Mutations in a minibinder designed against CysQ

The target was the bacterial 3'(2'),5'-bisphosphate nucleotidase CysQ.

Target sequence: MPSAAISKKNVGRAARRGRIAPKKTGAQEPVAMDAGLEREVEVARSAALAAGRILLRHYRRGSYKVGSKGYDNPVTTADLEADRTIKRMLTRAFPDYGWLSEETADTSDRLGRRRVWIVDPLDGTKEFIKGIPEFCVAIALVERGAPILGITYNPVKDEMFWAARGMGCHLNDDAVRVTRTRVLKRARVLASRSETARGEWEVYRGVLRVSPTGSVAYKLALVAGGKADATFSRTPKNEWDIAAGAALVTEAGGMMTDIRGRAMRFNQKRTVRSGMIASNGLLHQALVKAASIQTNGE

Starting sequence of the 72-residue binder: DEIERFLADLEEDLADLLRRQRRRRRRRGRRGRTPAARAWDRLTLRAFFRAAASELEYPLEEQAERRRRRRR

Modelled complex:
């Protein structure tokens, strides 16, 4: 039996190691050398839960102050507290990994790191302020430009979507996958509430079944979890908004690209990406075409 | 007093976590009582306490750092 395969599932137990046959030359073949991402998942899950606790406390008590980072871009003291907590936990556990988040000043240090945490402590700040439970903590681990771990935690609904390379996608203790919808006309597509309020989705009336939903990170998780077929946006997105969702959608068997259907790389010098499409994969090419429909000036 | 407030908040958060776990188990019936569901609940509790330990360490280290800066 090849011992090189990662034959243990997440539920594998140390008690079975005593029956492992002697290893051949090259005992730590790539299939046997699964250093895995179990520790990264464990610590990131703890960080997401801690940040979620902070957000939920402020959300329920109304005990935060609201500021602004620019036009239509609010921030709260809850955001800042959650960011500090996640950063402390992750950087202490993994001092050699780089760091990028919405609420921490960026530096070039991360560009030379093999692995970088990319974090949004509160995606959906507008929804948070309005009392709409469509906001989440988003944590991604990126390796050489590729998201290899993603966690999106909605603390109000207690929904922890998580995925890591080779481990599939999960909602809490359930394995989840994207939908199997093949026909665009019947496709359920999640849209930005802000874009919808501006009328940017009217052009899709009669083509897509559009549902306004807050938080881009949450919409990506819902697609990964099979709760909708796709989501897309032409609005530029920061890496911290979408990196975790990219890992989730990929591990759930879906597809995520830029708005033109091309692969995206993360941990780039410029942290802004020009929109994105995430889908069950089966609809992806049709959605690339649908997203090319002109909505300029709306 | 800071520690007492921290412990009070922690107690409240733990009670909330346990209530949410019980509600989820009830909604899911048999699926909420599987070995996988129990393992998830245990991992969630472990994650909760790991976070709590980290939160306690940070204030102590920050206080010590402030003392060092003031004495320089």
């Amino acid at each position: 039996m090849p011992s090189a395969a990662i034959s243990k599932k997440n539920v594998g137990r140390a008690a079975r190691r005593g029956r492992i046959a002697p290893k051949k030359t090259g005992a730590q073949e790539p299939v046997a050398m699964d250093a895995g991402l179990e520790r990264e998942v464990e610590v990131a899950r703890s960080a997401a839960l801690a940040a979620g606790r902070i957000l939920l406390r402020h959300y329920r008590r109304g005990s935060y102050k609201v500021g602004s980072k620019g036009y239509d871009n609010p921030v709260t003291t809850a955001d800042l507290e959650a960011d500090r907590t996640i950063k402390r936990m992750l950087t202490r556990a993994f001092p050699d990994y780089g760091w990028l988040s919405e609420e921490t000043a960026d530096t070039s240090d991360r560009l030379g790191r093999r692995r970088v945490w990319i974090v949004d402590p509160l995606d959906g700040t507008k929804e948070f302020i309005k009392g709409i439970p469509e906001f989440c903590v988003a944590i991604a681990l990126v390796e050489r430009g590729a998201p290899i771990l993603g966690i999106t935690y909605n603390p109000v609904k207690d929904e922890m979507f998580w995925a890591a390379r080779g481990m599939g996608c999960h909602l809490n203790d359930d394995a989840v996958r994207v939908t199997r919808t093949r026909v665009l006309k019947r496709a359920r597509v999640l849209a930005s509430r802000s874009e919808t309020a501006r009328g940017e989705w009217e052009v899709y009336r009669g083509v897509l079944r559009v549902s306004p939903t807050g938080s881009v990170a949450y919409k990506l998780a819902l697609v990964a979890g099979g709760k909708a077929d796709a989501t897309f946006s032409r609005t530029p997105k920061n890496e911290w908004d979408i990196a975790a969702g990219a890992a989730l959608v990929t591990e759930a068997g879906g597809m995520m690209t830029d708005i033109r259907g091309r692969a995206m790389r993360f941990n780039q010098k410029r942290t802004v990406r020009s929109g994105m499409i995430a889908s069950n994969g089966l609809l992806h090419q049709a959605l690339v075409k649908a997203a090319s429909i002109q909505t300029n000036g709306e | 007093d800071e520690i007492e407030r921290f412990l009070a908040d922690l107690e409240e958060d733990l009670a909330d976590l346990l209530r949410r776990q019980r509600r989820r188990r009830r909604r899911r019936g048999r699926r909420g009582r599987t070995p996988a569901a129990r393992a998830w609940d245990r991992l969630t509790l472990r994650a909760f306490f790991r976070a709590a330990a980290s939160e306690l360490e940070y204030p102590l280290e920050e206080q010590a750092e402030r003392r060092r800066r003031r004495r320089r």

All structures and binding effects described here were model predictions, and experiments might show something different.

The first mutant carried asparagine in place of Arg28 and glutamate in place of Phe48, and it ranked lower than the starting design. Arg28, in the binder's first helix, had formed salt bridges with target Asp173 and Asp174, whereas the shorter, neutral asparagine kept no lasting contact. In the second helix, Phe48 had only grazed target Arg53. Glu48 instead paired with target Arg88 and Arg92 and rested against the latter, with the binder in a different pose. The new salt bridges may not have made up for those lost, but the two mutations could not be judged separately. The starting design remained the current lead.

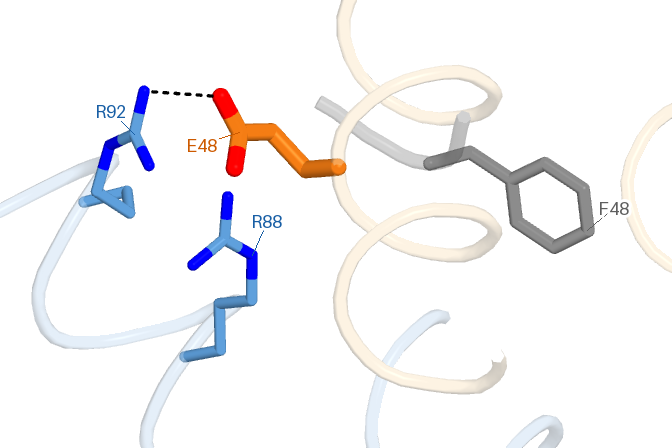
Glutamate in place of Phe48 near target Arg88 and Arg92, with the old binder laid onto the new pose, the old side chain in gray, the new one in orange and target residues in blue. Here and below, any dashes link polar atoms that lie close in one sampled model; the text follows the consensus of the predictions, so the two can differ.

Methionine in place of Tyr58, in the second helix, was predicted to be severely damaging. The tyrosine had lain against target Arg88, and without it the binder could not be placed reliably. A flat aromatic ring can stack on an arginine side chain, an interaction that flexible methionine probably reproduced poorly.

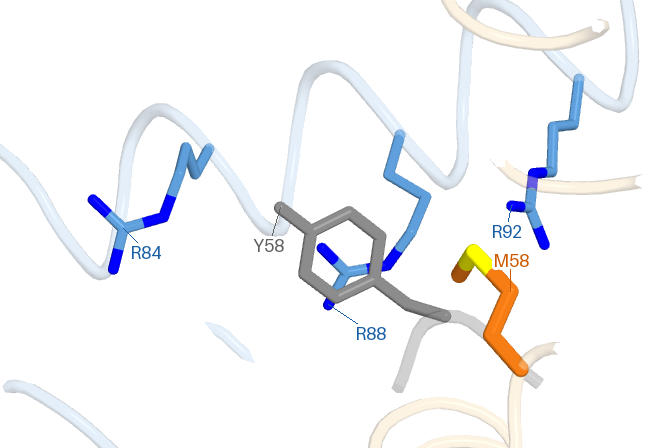
Methionine in place of Tyr58, laid onto the earlier design's pose, with target Arg84, Arg88 and Arg92.

A mutant with isoleucine in place of Arg31 and valine in place of Ala47 ranked far lower and had no dependable binding pose. Arg31, in the loop between the binder's helices, had formed a salt bridge with target Asp174, which isoleucine could not supply. Ala47 had sat against target Ser46, where a branched valine may have been too bulky. Either mutation, or both, could have caused the decline.

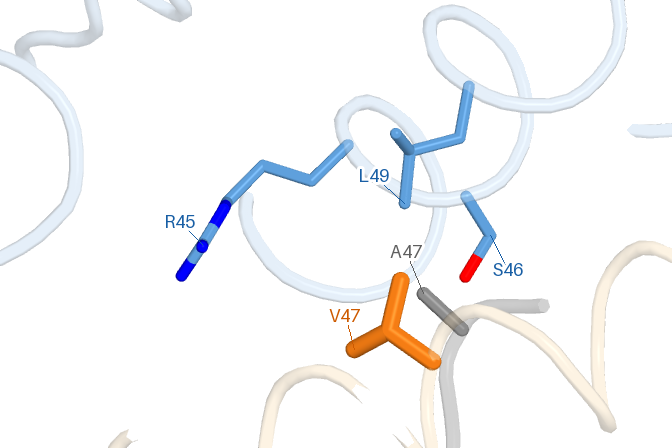
Valine in place of Ala47, with target Arg45, Ser46 and Leu49.

Combining phenylalanine in place of Glu12 with leucine in place of Ala36 gave a design that underperformed badly in silico. Glu12, in the first helix, had paired with target Arg61, while Ala36, early in the second, had made only slight contact with target Asp173. The mutant's position on the target was uncertain. Both mutations put larger hydrophobic groups beside charged residues, and one removed a salt bridge, but their individual effects were unresolved.

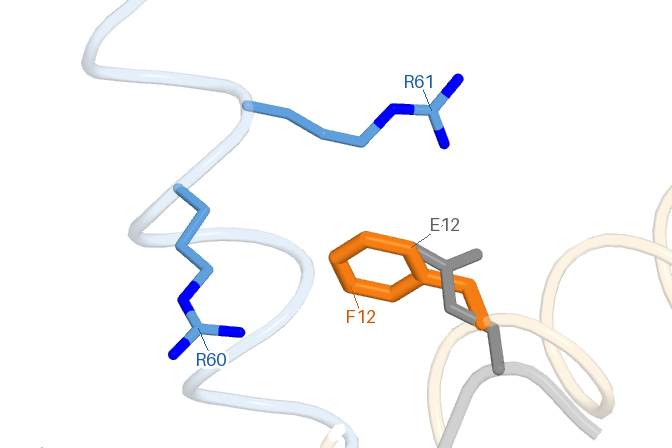
Phenylalanine in place of Glu12, with target Arg60 and Arg61.

With phenylalanine in place of Trp40, the binder was predicted to bind worse. This second-helix tryptophan had nestled against target Arg45, Met160, Trp162, Asn172 and Asp173, and the mutant yielded no trustworthy pose. Aromatic character alone thus seemed insufficient, perhaps because the smaller ring could not span the same surface.

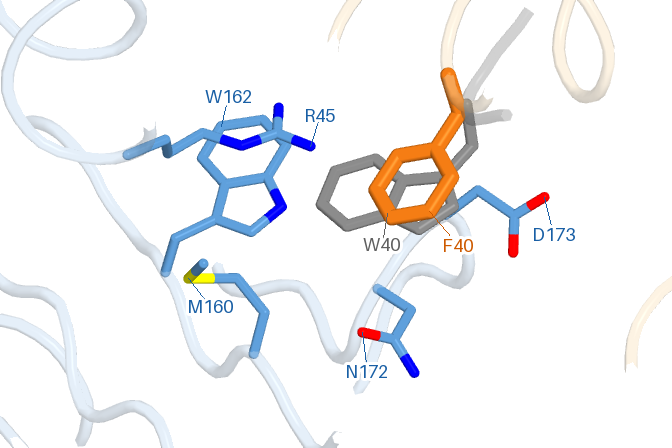
Phenylalanine in place of Trp40, with target Arg45, Met160, Trp162, Asn172 and Asp173.

Serine in place of Ala37, together with glycine in place of Ala51, ranked higher. Both lay in the second helix. Ser37 only brushed target Asp173, as the alanine had, and Gly51 retained just a light touch on target Ala50 and Met89, against which Ala51 had been seated. Elsewhere, binder Arg46 gained a salt bridge with target Glu42, and binder Phe48 settled against target Arg53. Removing a methyl group may have let the helix adjust its fit, although neither mutation could be credited alone. This mutant became the current lead.

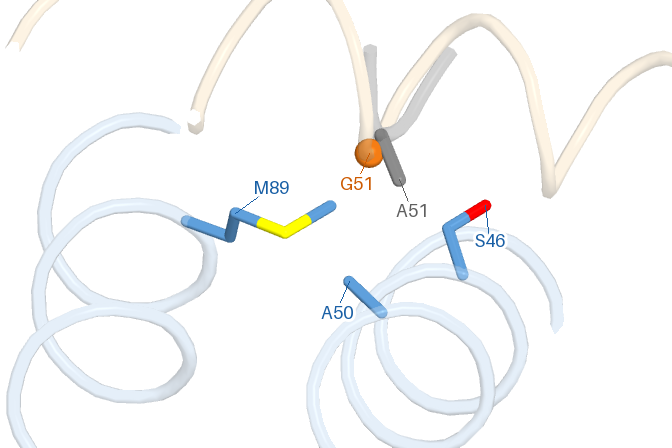
Glycine in place of Ala51, with target Ser46, Ala50 and Met89.

Glutamate in place of Asp16, in the first helix, underperformed the current lead in silico. Both acids formed a salt bridge with target Arg60. In the mutant, binder Leu43 also came to rest on target Glu42 and Arg45, and binder Arg50 exchanged its packing against target Ser46 for a hydrogen bond. These contacts did not clearly explain the decline, and the aspartate was kept.

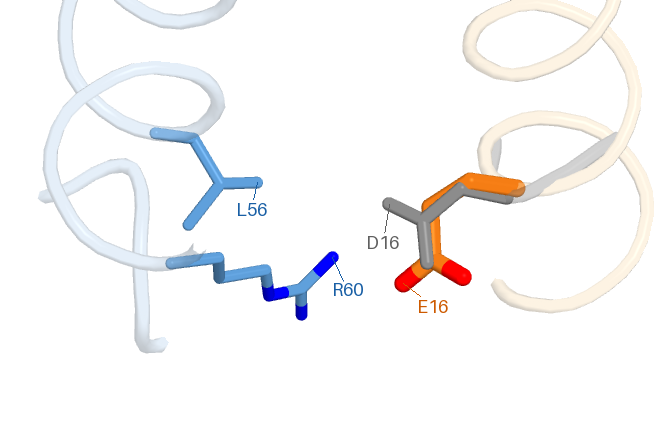
Glutamate in place of Asp16, with target Leu56 and Arg60.

A mutant with glycine in place of Ala47 was predicted to bind far worse, and no reliable complex emerged. The alanine's methyl group had fitted against target Ser46. Glycine removed that group and may also have loosened the helix. Together with the earlier valine mutant, this suggested a close fit for alanine, although the valine had been accompanied by another mutation.

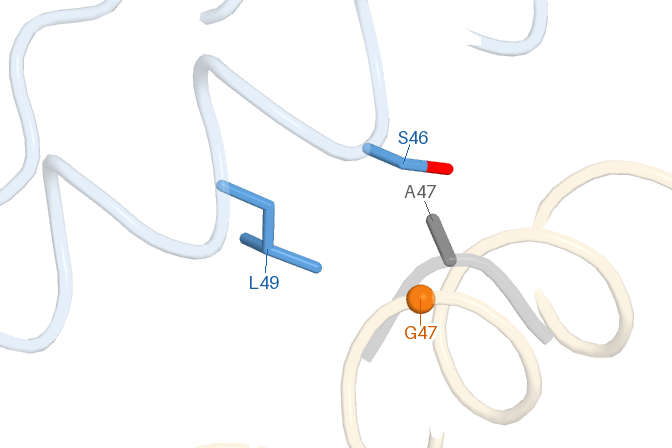
Glycine in place of Ala47, laid onto the earlier design's pose, with target Ser46 and Leu49.

Tyrosine in place of Arg20 and leucine in place of Arg31 were together predicted to be highly damaging, leaving the binding pose in doubt. Although close to the like charge of target Arg60, Arg20 of the first helix had lain against target Asp158, formed a salt bridge with it and hydrogen-bonded to the backbone of target Pro155. Arg31 had paired with target Asp174. Losing positive charge opposite these aspartates was a plausible cause. Both mutants with a hydrophobic residue at position 31 had fared badly, but neither isolated that change.

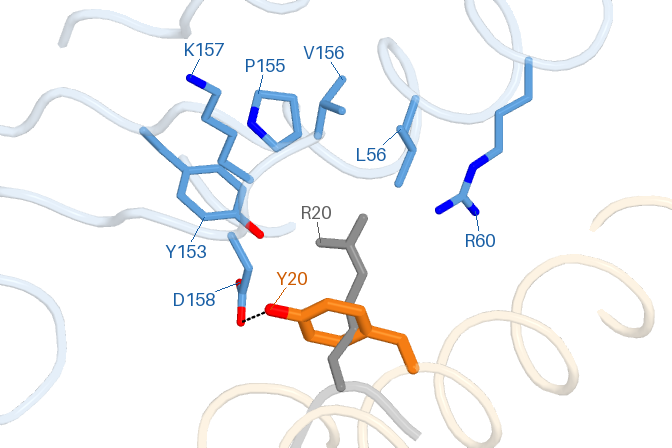
Tyrosine in place of Arg20, with target Leu56, Arg60, Tyr153, Pro155, Val156, Lys157 and Asp158.

Arginine in place of Leu43, in the second helix, was predicted to be advantageous. The leucine had made only marginal contact with target Arg45. The arginine brought a like charge close to that residue, and binder Arg46 lost its salt bridge with target Glu42, so the contacts did not account for the gain. Arg43 was carried forward in the new lead.

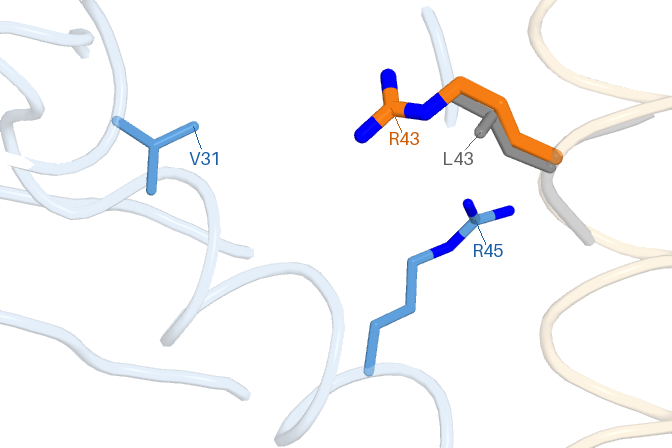
Arginine in place of Leu43, with target Val31 and Arg45.

Introduced into this lead, glutamine in place of Glu55 ranked far lower. The glutamate, in the second helix, had formed a salt bridge with target Arg53, and the neutral mutant could not be positioned with confidence. The design appeared to depend on that charge pair in this background, and Glu55 was retained.

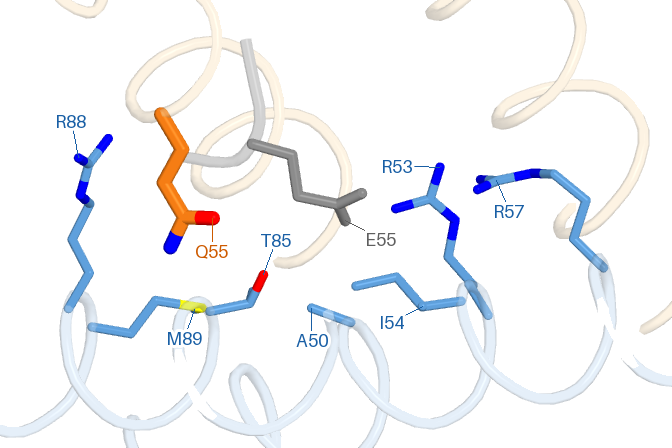
Glutamine in place of Glu55, laid onto the earlier design's pose, with target Ala50, Arg53, Ile54, Arg57, Thr85, Arg88 and Met89.

A mutant with valine in place of the neighbouring Ser54 outperformed the current lead in silico. The serine had rested on target Met89, while the valine reached both Met89 and Arg88. Its branched hydrophobic side chain probably suited the methionine and the aliphatic stem of the arginine better than a small hydroxyl-bearing one. This mutant became the current lead.

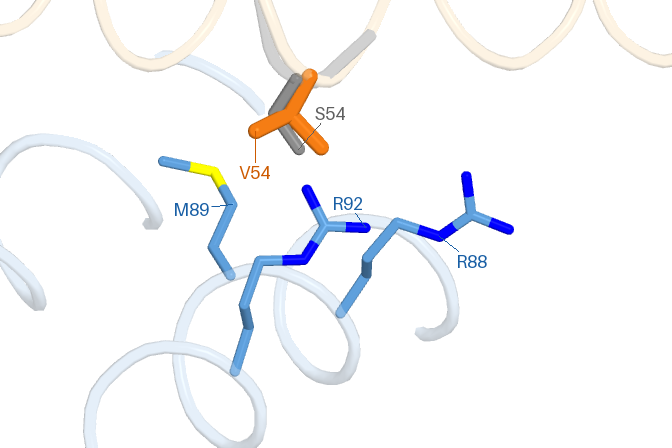
Valine in place of Ser54, with target Arg88, Met89 and Arg92.

Glutamine in place of Glu55, now alongside Val54, was predicted to bind better. The salt bridge with target Arg53 gave way to a hydrogen bond with the backbone of target Ala50. Binder Ala47 also gained a backbone hydrogen bond with target Ser46, while binder Arg50 no longer lay against that serine. Only Val54 distinguished this mutant from the earlier glutamine mutant. Its added packing may have held the helix well enough to make the charge pair dispensable and let the amide donate a hydrogen bond. Gln55 was carried forward.

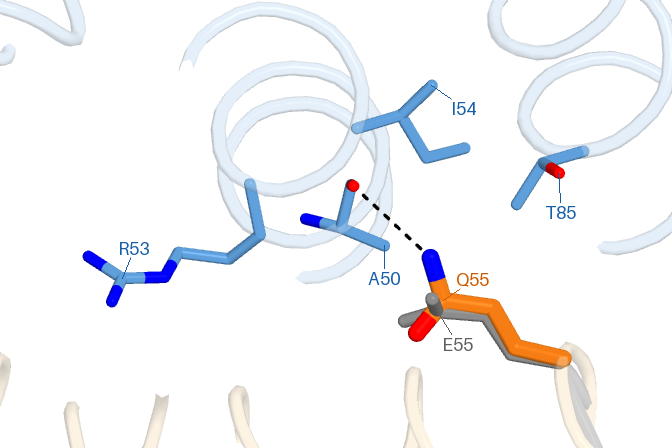
Glutamine in place of Glu55, with target Ala50, Arg53, Ile54 and Thr85.

Glycine in place of Gln55 ranked far below the current lead and gave no credible pose. It removed the side chain that had hydrogen-bonded to the backbone of target Ala50, and may have weakened a helix that already contained Gly51. The earlier gain therefore seemed to reflect more than the removal of a negative charge.

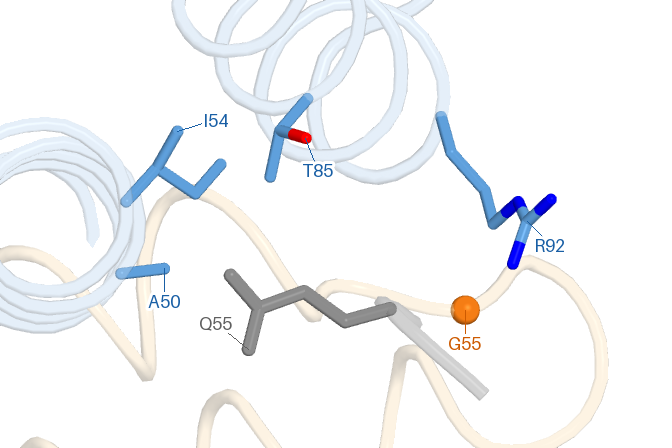
Glycine in place of Gln55, laid onto the earlier design's pose, with target Ala50, Ile54, Thr85 and Arg92.

The best design overall carried Ser37, Arg43, Gly51, Val54 and Gln55. It ranked far higher than the starting design, and its interface was predicted with confidence.

Final sequence: DEIERFLADLEEDLADLLRRQRRRRRRRGRRGRTPASRAWDRRTLRAFFRGAAVQLEYPLEEQAERRRRRRR

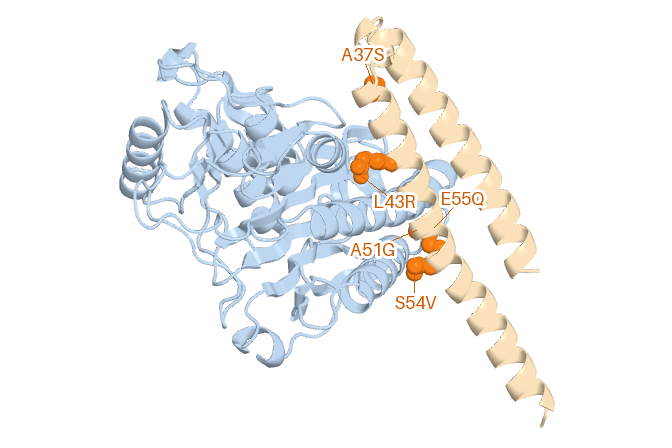
The final complex, with the target in pale blue, the binder in pale orange and the side chains that differ from the start as orange spheres.

Overall, the predictions favored a binder that matched the target's separate basic and acidic patches. In the best design, binder Asp9, Glu12, Asp13 and Asp16 faced the patch formed by target Arg53, Arg57, Arg60 and Arg61, with aspartate preferred to glutamate at position 16. Binder Arg20, Arg24, Arg28 and Arg31 met the acidic patch of target Asp158, Asp173 and Asp174. Along the second helix, binder Arg50 paired with target Glu42, and binder Glu57 and Glu61 engaged the patch of target Arg88 and Arg92. Every mutant that neutralized a salt-bridging residue in the first helix or loop ranked lower, although each carried a second mutation.

Among the binder's uncharged positions, the predictions favored tryptophan at 40 over the surface around target Met160 and Trp162, alanine at 47 against target Ser46, valine at 54 on target Arg88 and Met89, and tyrosine at 58 against target Arg84 and Arg88. Position 55 did best with a long polar side chain, glutamate beside Ser54 but glutamine beside Val54. Ser37 and Gly51 were favored as a pair, and Arg43 for reasons that remained unclear. The predictions disfavored a smaller ring at 40, methionine at 58, glycine at 47 or 55, and neutralizing Glu55 without the neighbouring valine.